Student: The target is Prenyltransferase, from Planctomycetia.
Target sequence: MHRERTDRRLFLSSLAGLGLSSTSVAPFVLYGQQFSPGLYSAKHQQAVGKGVHWLASRVQQDGSFGQSAYQQNLAVISLAGLAFLACGHLPGRGPYGKNVNRLVDFVLQHAQQNGLIGAPETGVRGVMYGHGFATLFLAQIYGATRQREVRPALVNAINLIVSTQNQEGGWRYEPAKKDADISVTVCQTMALRAARNAGFFVPGQTITRAKDYVLSLQNDDGGFRYVSAVGESAYPRTGAAVVALASLGVKQELTYASAARYLMQQIPADSEYAGNPHYFYGQYYAAHALWQMGGENWKKWYARIGGLLLRKQTSAGAWEDESICNEYATAMACLILSMPKNFLPLLRK
Starting binder sequence: SEELREEAKEALREFIREQEKHPEKLKENRRKFRKKMDSIYERAEDDPELRKYMVRMVLAVIAAGDMNLEQQKEQLEKLKEMLYE

Backbone model:
């Protein structure tokens, strides 16, 4: 192994919160145990390769990505960047290095001095979704890019996340201390975890208050609700909550065990792939949540949902989502399918 | 410890009593049970066998919500059996 792997170990430690690995080929280590995990096969590798190739064809020269209202959406653009990273592709290197660079450039062009990464035209469902995903993306590439603007953008973005935490300990779609919900909160907690793993300061009280907020959302059935008031549990909310708790370092086994039971009982039917506007959102967080917890639940979930995604891939290599865009769906599918490669685990097992 | 184990069992007994008395209050009964179990679980960090037992209790209590009335009665009998483990 040459010098580049040593530098990649530093990069990997800054990505440890999301578990990115710079290597796509493991040496022959413990042949029997490591060689037959059973979950990720040549079919998955081929599907991911086709998916990434299609994503690269959709990244515009100016770094925009997506369709219609989502063409300049920072969450979608940042998810594309995260998908390239999850599949082992770094900025400025290899066949997709230029595509990743364009995505980084687009994100940096929208970093404001007040710390917000975004503008009105870059957010459809609120600017804090884009802010959280963009901060996560920049934290993941920190130390792997020559872009000098990444560090100050990250510092300012982290400070905005910290300063906009509301009284309950969560976040909402506006960068203001008003209310909170789990769907925006998980974006910020993942970003803060990646930033801390990259060596940036995150106040302990921000972490503690976020823990308290997310824990308060668990219902008696093990699932999580959307807001701190009353409300029903749902699969996407529960996946997001588990990921948020894991990002925050929560070690409450009863919380995770009960949430895992809820997730396994509430897996969307295969027919919801076409009809559920939250399908990819829910499966993205469920994948992270169940990968974190591991065991038979993860294996069963991945076999089922991974299998569905293999069957639903178009001949062009894409996945479809009518509510947002196919670029979003394809980025999400690549993120989900590549999970066993351990490129983007939230916490290493 | 035997003290924490008895606390966990007593929490389960209380859930069973309240559920038999007020089956319409399942959500409230489960919430009260879980709050006690979370407290005991944190204090049982040196007792992994008790923690496994407590996870089984919590999951079995949650499962009652997926059941019809006849199945719930059977689930309560299973919970009573767990008290003798």
């Amino acid at each position: 192994m040459h010098r580049e792997r040593t530098d990649r170990r530093l990069f990997l430690s800054s990505l440890a919160g999301l578990g990115l690995s710079s290597t796509s080929v493991a040496p022959f280590v413990l042949y029997g145990q490591q060689f037959s995990p059973g979950l990720y096969s040549a079919k998955h590798q081929q599907a991911v390769g086709k998916g990434v190739h299609w994503l690269a064809s959709r990244v515009q020269q100016d770094g925009s990505f997506g369709q219609s209202a989502y063409q300049q959406n920072l969450a979608v653009i940042s998810l594309a960047g995260l998908a390239f990273l999850a599949c082992g592709h770094l900025p400025g290197r290899g066949p997709y290095g230029k595509n990743v660079n364009r995505l980084v450039d687009f994100v940096l062009q929208h970093a404001q001095q007040n710390g917000l990464i975004g503008a009105p035209e870059t957010g459809v469902r609120g600017v804090m979704y884009g802010h959280g995903f963009a901060t996560l993306f920049l934290a993941q590439i920190y130390g792997a890019t020559r872009q000098r603007e990444v560090r100050p953008a990250l510092v300012n973005a982290i400070n905005l996340i910290v300063s906009t935490q509301n009284q309950e300990g969560g976040w909402r779609y506006e960068p203001a201390k008003k209310d909170a919900d789990i769907s925006v909160t998980v974006c910020q907690t993942m970003a803060l975890r990646a930033a801390r793993n990259a060596g940036f300061f995150v106040p302990g009280q921000t972490i503690t208050r976020a823990k308290d907020y997310v824990l308060s959302l668990q219902n008696d059935d093990g699932g999580f609700r959307y807001v701190s008031a009353v409300g029903e549990s749902a699969y996407p909310r529960t996946g997001a909550a588990v990921v948020a708790l894991a990002s925050l370092g929560v070690k409450q086994e009863l919380t995770y065990a009960s949430a895992a039971r809820y997730l396994m009982q509430q897996i969307p039917a295969d027919s919801e792939y076409a009809g559920n506007p939250h399908y990819f959102y829910g499966q993205y967080y469920a994948a992270h949540a169940l990968w974190q917890m591991g065991g038979e639940n993860w294996k069963k979930w991945y076999a089922r949902i991974g299998g569905l995604l293999l069957r639903k891939q178009t001949s062009a290599g894409a996945w479809e989502d009518e509510s947002i865009c196919n670029e979003y769906a394809t980025a999400m599918a690549c993120l989900i399918l590549s999970m066993p490669k351990n490129f983007l685990p939230l916490l290493r097992k | 410890s035997e003290e924490l184990r008895e606390e966990a069992k007593e929490a389960l007994r209380e859930f069973i009593r309240e559920q038999e008395k007020h089956p319409e209050k399942l959500k409230e009964n489960r919430r009260k049970f879980r709050k006690k179990m979370d407290s005991i679980y944190e204090r049982a960090e040196d007792d992994p066998e008790l923690r496994k037992y407590m996870v089984r209790m919590v999951l079995a209590v949650i499962a009652a919500g997926d059941m019809n009335l006849e199945q719930q009665k059977e689930q309560l009998e299973k919970l009573k059996e767990m008290l003798y483990e």
Every structure and every binding outcome discussed here is computed by a structure prediction model; none is measured in an assay.

Student: Take the starting binder as the baseline. The first mutant carries Val58Asp, in helix 3 of the binder. What does swapping a small hydrophobic side chain for a charged one do?

Tutor: Val58Asp is predicted to be strongly deleterious, so the baseline stays as it is. In the baseline, the binder's Val58 rests against the target's Leu254, a greasy contact between two hydrophobic side chains. With Asp58, the model no longer places the binder reliably, so there are no new contacts to read. A likely reason is that a negative charge is a poor partner for Leu254.

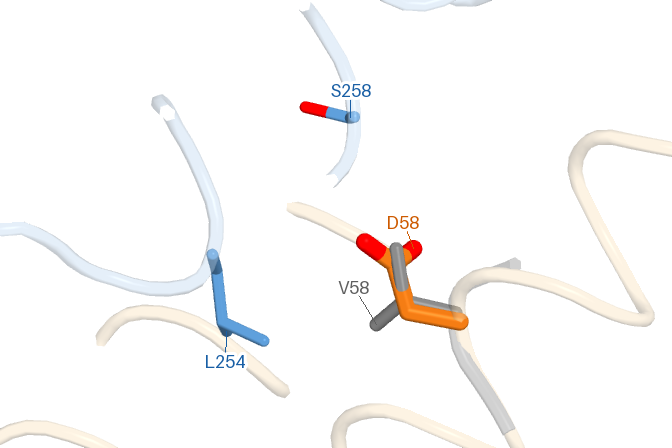
Val58Asp in close-up, laid onto the earlier design's pose, with the old side chain gray, the new one orange and the target's Leu254 and Ser258 blue. Each close-up shows one of several predicted models, with close polar atoms joined by dashes; some don't hold up in repeat predictions, and the text doesn't count them.

Student: Next comes Ile40Val, in helix 2. Both residues are hydrophobic, and valine is slightly smaller. Does that matter?

Tutor: The mutation is expected to be neutral, and the baseline is kept. Neither Ile40 nor Val40 makes a steady contact with the target. A small trim to a side chain that sits off the interface plausibly leaves binding alone.

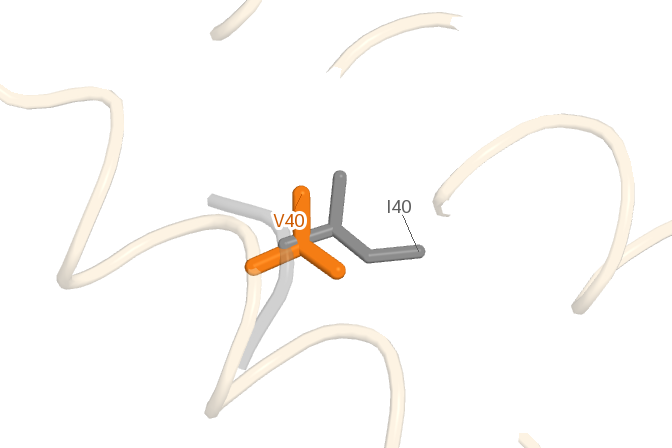
Ile40Val in close-up, where no target residue is close enough to be drawn.

Student: The next mutant has three mutations: Arg34Phe and Asp38Leu in helix 2, and Val55Glu in helix 3. Two charged residues become hydrophobic, and one hydrophobic residue becomes charged. How does it fare?

Tutor: Predicted affinity falls sharply, so none of the three is carried forward. In the baseline, Arg34 hydrogen-bonds to the target's Gln218 and Ser258, and its side chain also hydrogen-bonds to the backbone of Leu254 while lying against that residue. Val55 packs against Leu254 too, whereas Asp38 only grazes it. The mutant has no dependable pose. Phenylalanine can't replace arginine's hydrogen bonds, which may be part of the problem, but the three mutations come together and the loss can't be assigned to one.

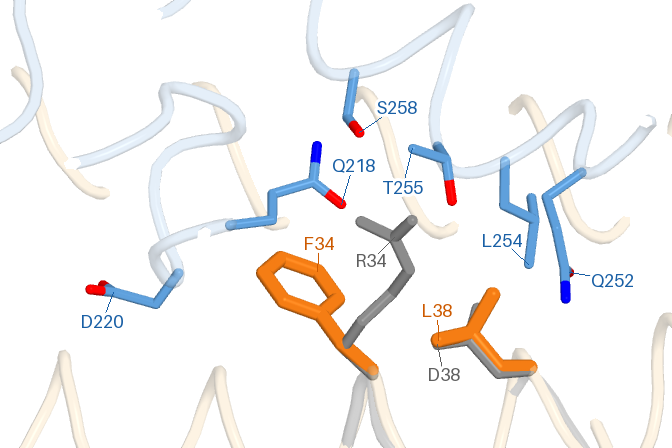
Arg34Phe and Asp38Leu, laid onto the earlier design's pose, with the target's Gln218, Asp220, Gln252, Leu254, Thr255 and Ser258.

Student: Now Tyr41Gln in helix 2, with Ala63Pro and Asp66Glu in helix 3. The last keeps the negative charge but lengthens the side chain. What is the prediction?

Tutor: This mutant is expected to reduce affinity by a wide margin, and the baseline stands. Tyr41 packs on the target's Glu253 and Leu254, Ala63 lightly brushes Arg261, and Asp66 forms a salt bridge with Arg261. None of these can be traced in the mutant, because its predicted placement is unreliable. Proline is a natural suspect, since it tends to disrupt the middle of a helix, but nothing here separates it from the other two.

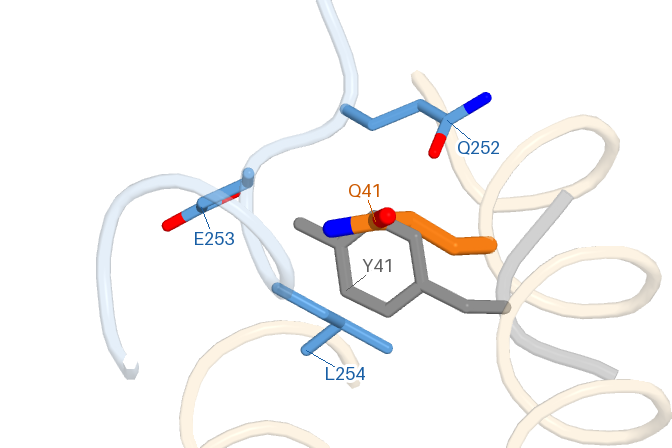
Tyr41Gln in close-up, with the target's Gln252, Glu253 and Leu254.

Student: Another triple, all in helix 2: Arg34Asn, Asp38Leu and Tyr41Asn. Asparagine is polar, so could it stand in for arginine?

Tutor: Apparently not in this company: the combination is predicted to be strongly deleterious, and the baseline is unchanged. It puts at risk Arg34's hydrogen bonds to Gln218, Ser258 and the Leu254 backbone, along with Tyr41's packing on Glu253 and Leu254. Asp38 contributes only a marginal touch on Leu254. The model finds no trustworthy arrangement for the mutant. Asparagine is polar but shorter than arginine and uncharged, so it may fail to cover the same partners. How much each mutation costs remains open.

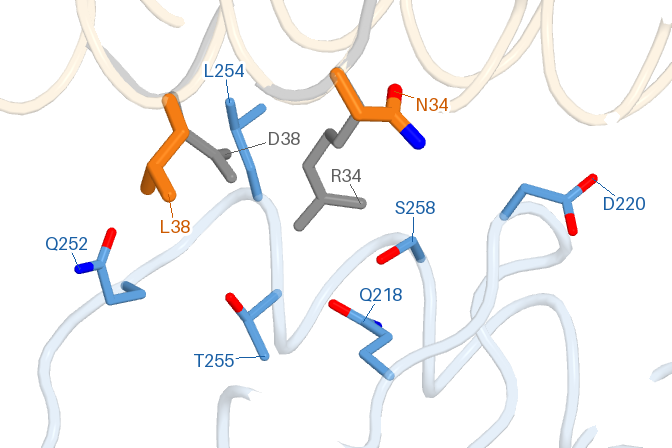
Arg34Asn and Asp38Leu, laid onto the earlier design's pose, with the target's Gln218, Asp220, Gln252, Leu254, Thr255 and Ser258.

Student: What about Lys27Asn, Asp38Val and Tyr41Trp, again all in helix 2? Here position 41 gets a larger aromatic ring, and position 27 loses its positive charge.

Tutor: Predicted affinity drops heavily, and the baseline remains. Lys27 lies against the target's Asp220, an attractive pairing of opposite charges that neutral asparagine gives up. Tyr41 packs on Glu253 and Leu254, and Asp38 is only at the edge of Leu254. Since the mutant's pose can't be trusted, whether tryptophan finds a place there is unknown. The lost charge and the bulkier ring are both possible causes, and the mutant doesn't tell them apart.

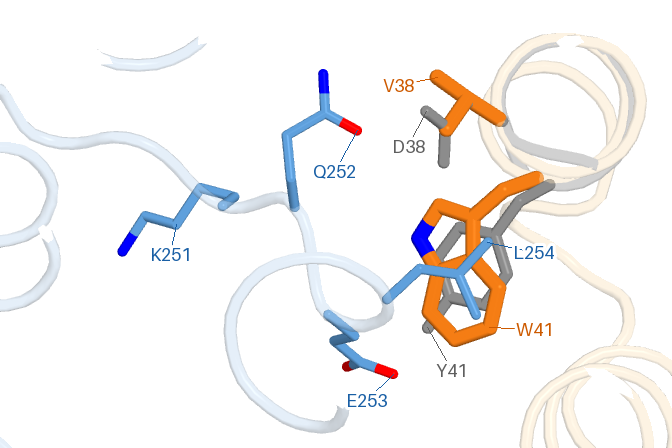
Tyr41Trp and Asp38Val, laid onto the earlier design's pose, with the target's Lys251, Gln252, Glu253 and Leu254.

Student: Then Arg34Leu in helix 2, with Val55Thr and Asp66Lys in helix 3. The last one reverses a charge. What happens?

Tutor: The mutant is predicted to bind far less well, so the baseline holds. Arg34's hydrogen bonds have no equivalent in leucine, Val55 loses some of the hydrophobic character that suits Leu254, and Lys66 would bring a positive charge towards the target's Arg261, where Asp66 makes a salt bridge. Like charges repel, so that reversal is a plausible contributor. Still, the prediction gives no clear pose and no way to divide the blame.

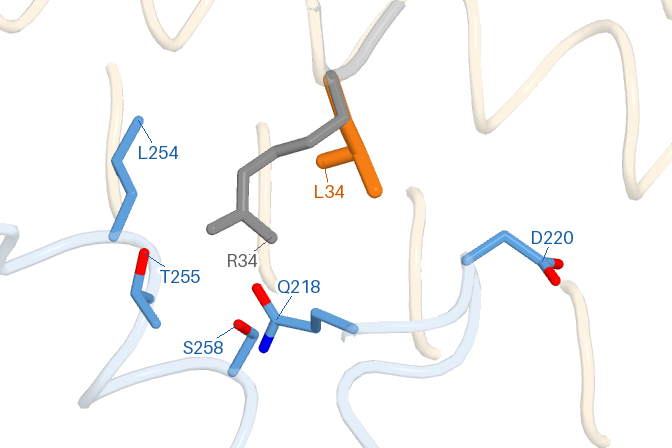
Arg34Leu, laid onto the earlier design's pose, with the target's Gln218, Asp220, Leu254, Thr255 and Ser258.

Student: Next is a single mutation, Tyr41Ser in helix 2. A large aromatic residue becomes a small polar one. Where does that lead?

Tutor: Tyr41Ser is expected to enhance affinity by a large margin, and it joins the baseline. Tyr41 packs on the target's Glu253 and Leu254, while Ser41 keeps only the contact with Leu254. Elsewhere on the binder, Arg51 gains a salt bridge with Glu253, and Met54 now packs on Leu254. One reading is that the smaller serine makes room for these two helix 3 residues to reach the target.

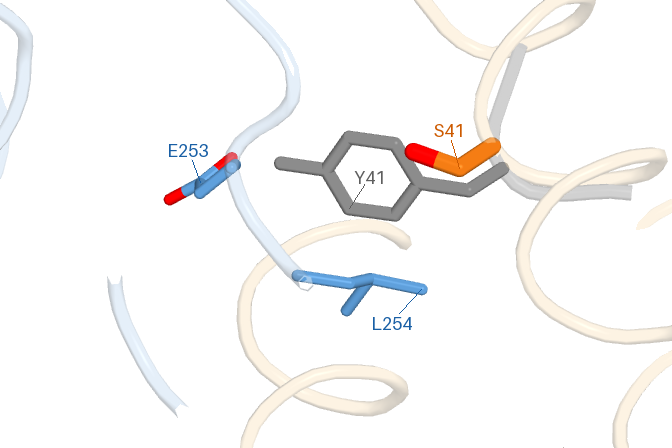
Tyr41Ser in close-up, with the target's Glu253 and Leu254.

Student: So the baseline now has Ser41. On top of it come Arg34Lys and Met37Asn in helix 2, and Ile62His in helix 3. Lysine at least keeps the positive charge. Is that enough?

Tutor: Not in this mutant, which is predicted to be strongly deleterious; the Ser41 baseline is retained. Arg34 now hydrogen-bonds to Thr255 as well as to Gln218, Ser258 and the Leu254 backbone. Ile62 packs on Asp221, Ser258 and Arg261, while Met37 makes only faint contact with Leu254. No reliable pose survives. Lysine has fewer hydrogen-bonding groups than arginine, so it may not serve all those partners, but histidine at 62 and asparagine at 37 could equally be involved.

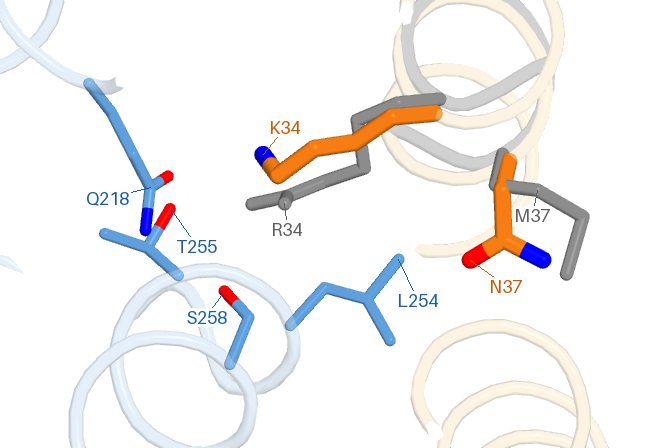
Arg34Lys and Met37Asn, laid onto the earlier design's pose, with the target's Gln218, Leu254, Thr255 and Ser258.

Student: The following mutant changes helix 3 alone: Arg51Phe, Val55Ile and Leu59Tyr. Two of these enlarge a side chain, and one removes a charge. Your verdict?

Tutor: Predicted affinity falls steeply, and the baseline doesn't change. Arg51 packs on the target's Glu253 and forms a salt bridge with it, which phenylalanine can't do. In this baseline Val55 sits against Ala257, and Leu59 against Ala257 and Arg261. Added bulk near a residue as small as alanine might fit badly. The model can't settle the mutant at the site, so the three effects stay tangled.

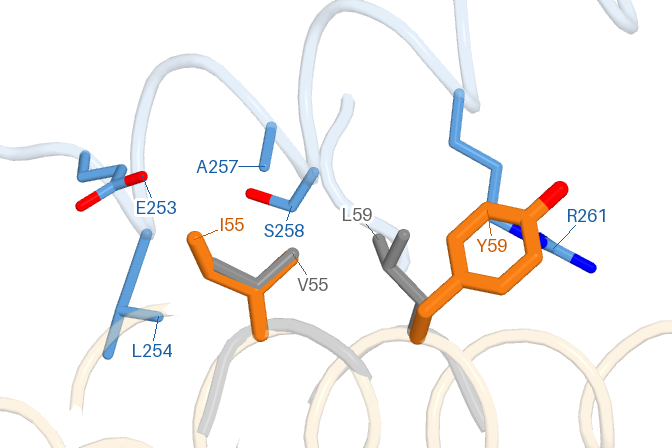
Leu59Tyr and Val55Ile, laid onto the earlier design's pose, with the target's Glu253, Leu254, Ala257, Ser258 and Arg261.

Student: Now Ile40Val returns, this time with Ala64Leu in helix 3 and Leu69Pro early in helix 4. What does the set do?

Tutor: Together they are predicted to be beneficial, a clear gain though a smaller one than Tyr41Ser brings, and all three enter the baseline. The contacts don't explain it: none of the three positions steadily touches the target, before or after. The effect may run through the binder's own fold, but that is a guess. Ile40Val alone is predicted to be neutral in the original baseline, so the gain more likely involves Ala64Leu, Leu69Pro or the combination.

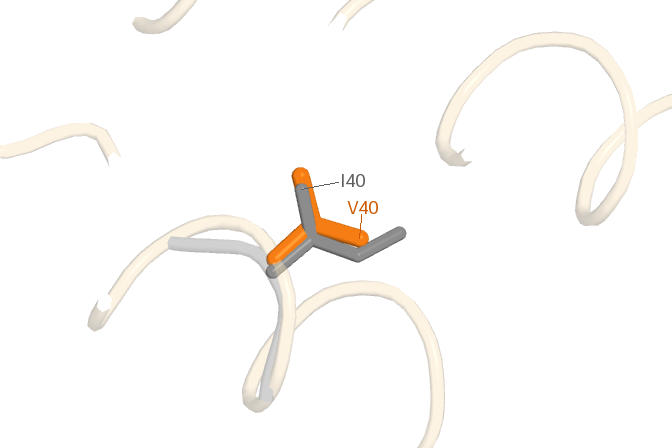
Ile40Val in close-up, where no target residue is close enough to be drawn.

Student: With Val40, Ser41, Leu64 and Pro69 in the baseline, the next mutant has Arg34Phe on its own. What does it show?

Tutor: By itself, Arg34Phe is expected to reduce affinity drastically, so Arg34 stays. This isolates what the earlier triple can't. Arg34 hydrogen-bonds to Gln218, Thr255, Ser258 and the backbone of Leu254, and packs on Leu254 too. Phenylalanine could offer hydrophobic contact but no side-chain hydrogen bonds, which probably explains why the predicted complex loses its definition.

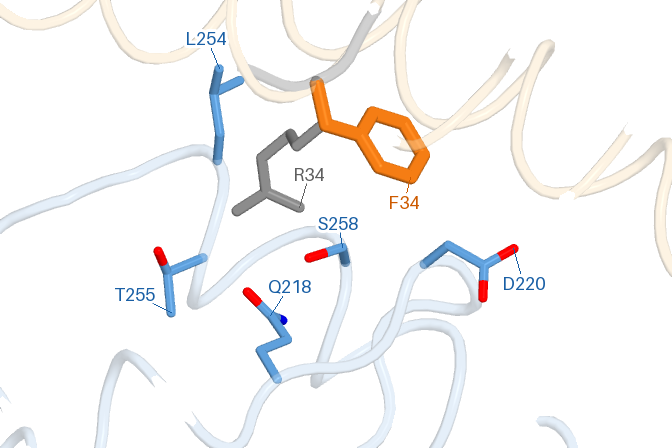
Arg34Phe, laid onto the earlier design's pose, with the target's Gln218, Asp220, Leu254, Thr255 and Ser258.

Student: Next, Glu28Ala and Lys32Ala in helix 2, with Leu79Met in helix 4. Two charges disappear at once. Does the prediction move?

Tutor: Hardly at all: the mutant is predicted to be neutral, and the baseline is kept. None of the three residues has a steady contact with the target, in either form. Charges that don't meet the target can plausibly be removed at little cost to binding.

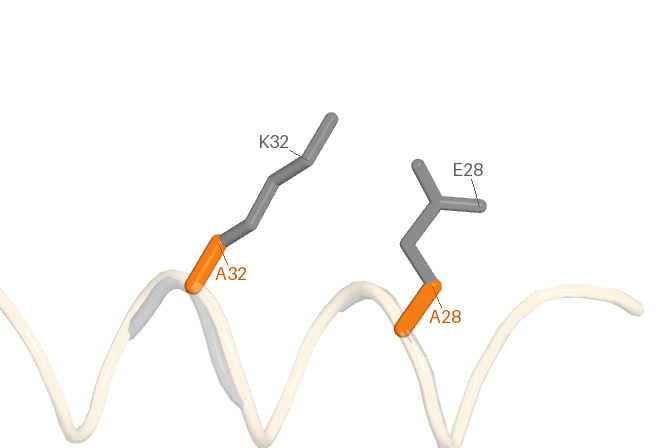
Glu28Ala and Lys32Ala in close-up, where no target residue is close enough to be drawn.

Student: Then Lys27Asp alone, in helix 2, turning a positive charge negative. How does the model score that?

Tutor: Lys27Asp is predicted to be strongly deleterious, and Lys27 remains. Lysine packs on the target's Asp220; aspartate puts a like charge close to it. Nearby, Arg30 loses its salt bridge with Asp220 while Arg31 gains one, and in helix 3 Arg51 no longer packs on Glu253 while Val55 does. The interface shifts without making up for the change, and repulsion between the two aspartates is the likeliest cause.

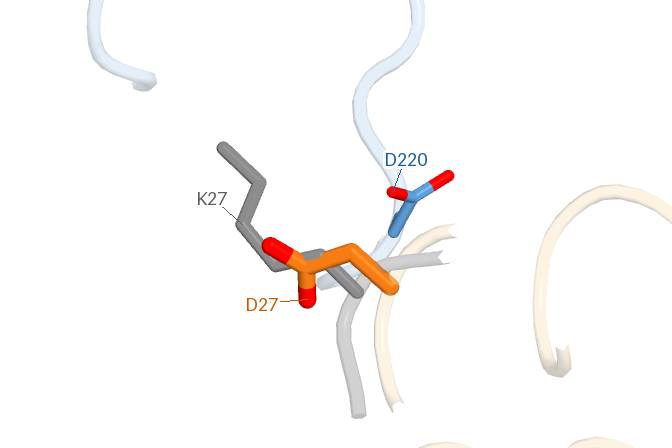
Lys27Asp in close-up, with the target's Asp220.

Student: And Arg31Tyr, also in helix 2? It trades a positive charge for an aromatic ring.

Tutor: Predicted affinity is essentially unchanged, so the baseline keeps Arg31. Both arginine and tyrosine make only slight contact with the target's Asp220. With so little at stake in either form, a neutral result makes sense.

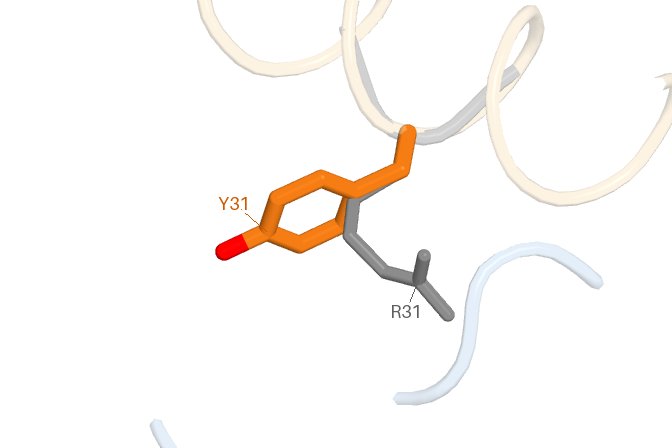
Arg31Tyr in close-up, where no target residue is close enough to be drawn.

Student: The last mutant is Arg34Tyr. Unlike phenylalanine, tyrosine has a hydroxyl group that can hydrogen-bond. Does that rescue position 34?

Tutor: No, affinity is again predicted to fall greatly, and the baseline is kept. A single hydroxyl seems a poor substitute for a charged side chain that hydrogen-bonds to Gln218, Thr255, Ser258 and the Leu254 backbone. As with phenylalanine, no well-defined pose remains.

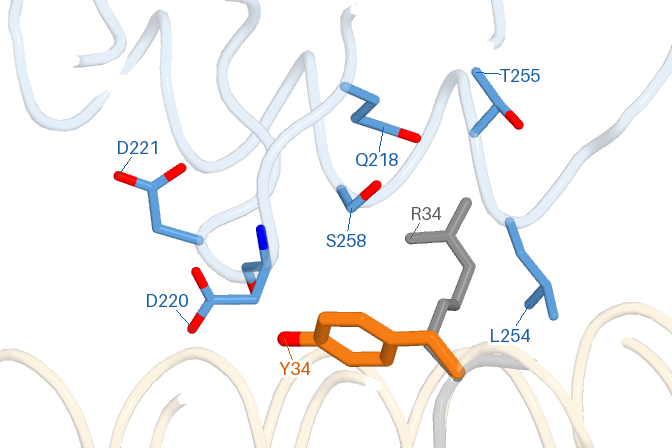
Arg34Tyr, laid onto the earlier design's pose, with the target's Gln218, Asp220, Asp221, Leu254, Thr255 and Ser258.

Student: Which design ends up best?

Tutor: The last baseline, which is the starting binder plus Ile40Val, Tyr41Ser, Ala64Leu and Leu69Pro. It is predicted to bind far better than the start.
Final binder sequence: SEELREEAKEALREFIREQEKHPEKLKENRRKFRKKMDSVSERAEDDPELRKYMVRMVLAVIALGDMNPEQQKEQLEKLKEMLYE

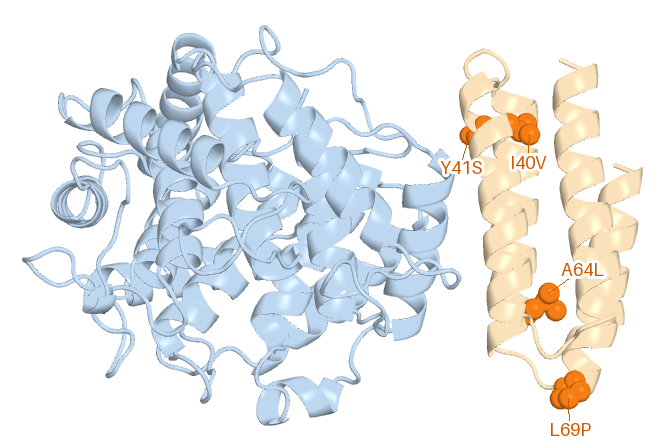
The whole final complex, with the target pale blue, the binder pale orange and the side chains that differ from the start shown as orange spheres.

Student: What, then, does this target want from a binder?

Tutor: The predictions favor a positively charged end, a hydrophobic center and a few well-placed polar contacts.

On helix 2, they favor positive residues facing the target's Asp220. Lys27 and Arg30 fill that role, and aspartate at 27 is predicted to be harmful by itself. Arg34 is the clearest requirement: phenylalanine and tyrosine each fail there alone, and leucine, asparagine and lysine fail in mixed company. At 41, small serine is favored over tyrosine. Glutamine, asparagine and tryptophan appear there only within failing groups, so they remain unjudged.

On helix 3, the predictions favor hydrophobic side chains at Met54, Val55, Val58, Leu59 and Ile62, which meet Leu254, Ala257 and the residues around them. A charge at 58 is the one clearly isolated mistake; the changes tried at 55, 59 and 62 all come in groups. Opposite charges also look useful, with Arg51 facing Glu253, and Asp66 facing Arg261 and hydrogen-bonding to Gln265, though neither is tested alone.

Away from the contacts, changes can be neutral, as at 28, 32 and 79, or helpful, as in the set at 40, 64 and 69. The advice is to protect Arg34 first, keep negative charge away from Asp220 and Leu254, and avoid reading a group's result as the verdict on any one member.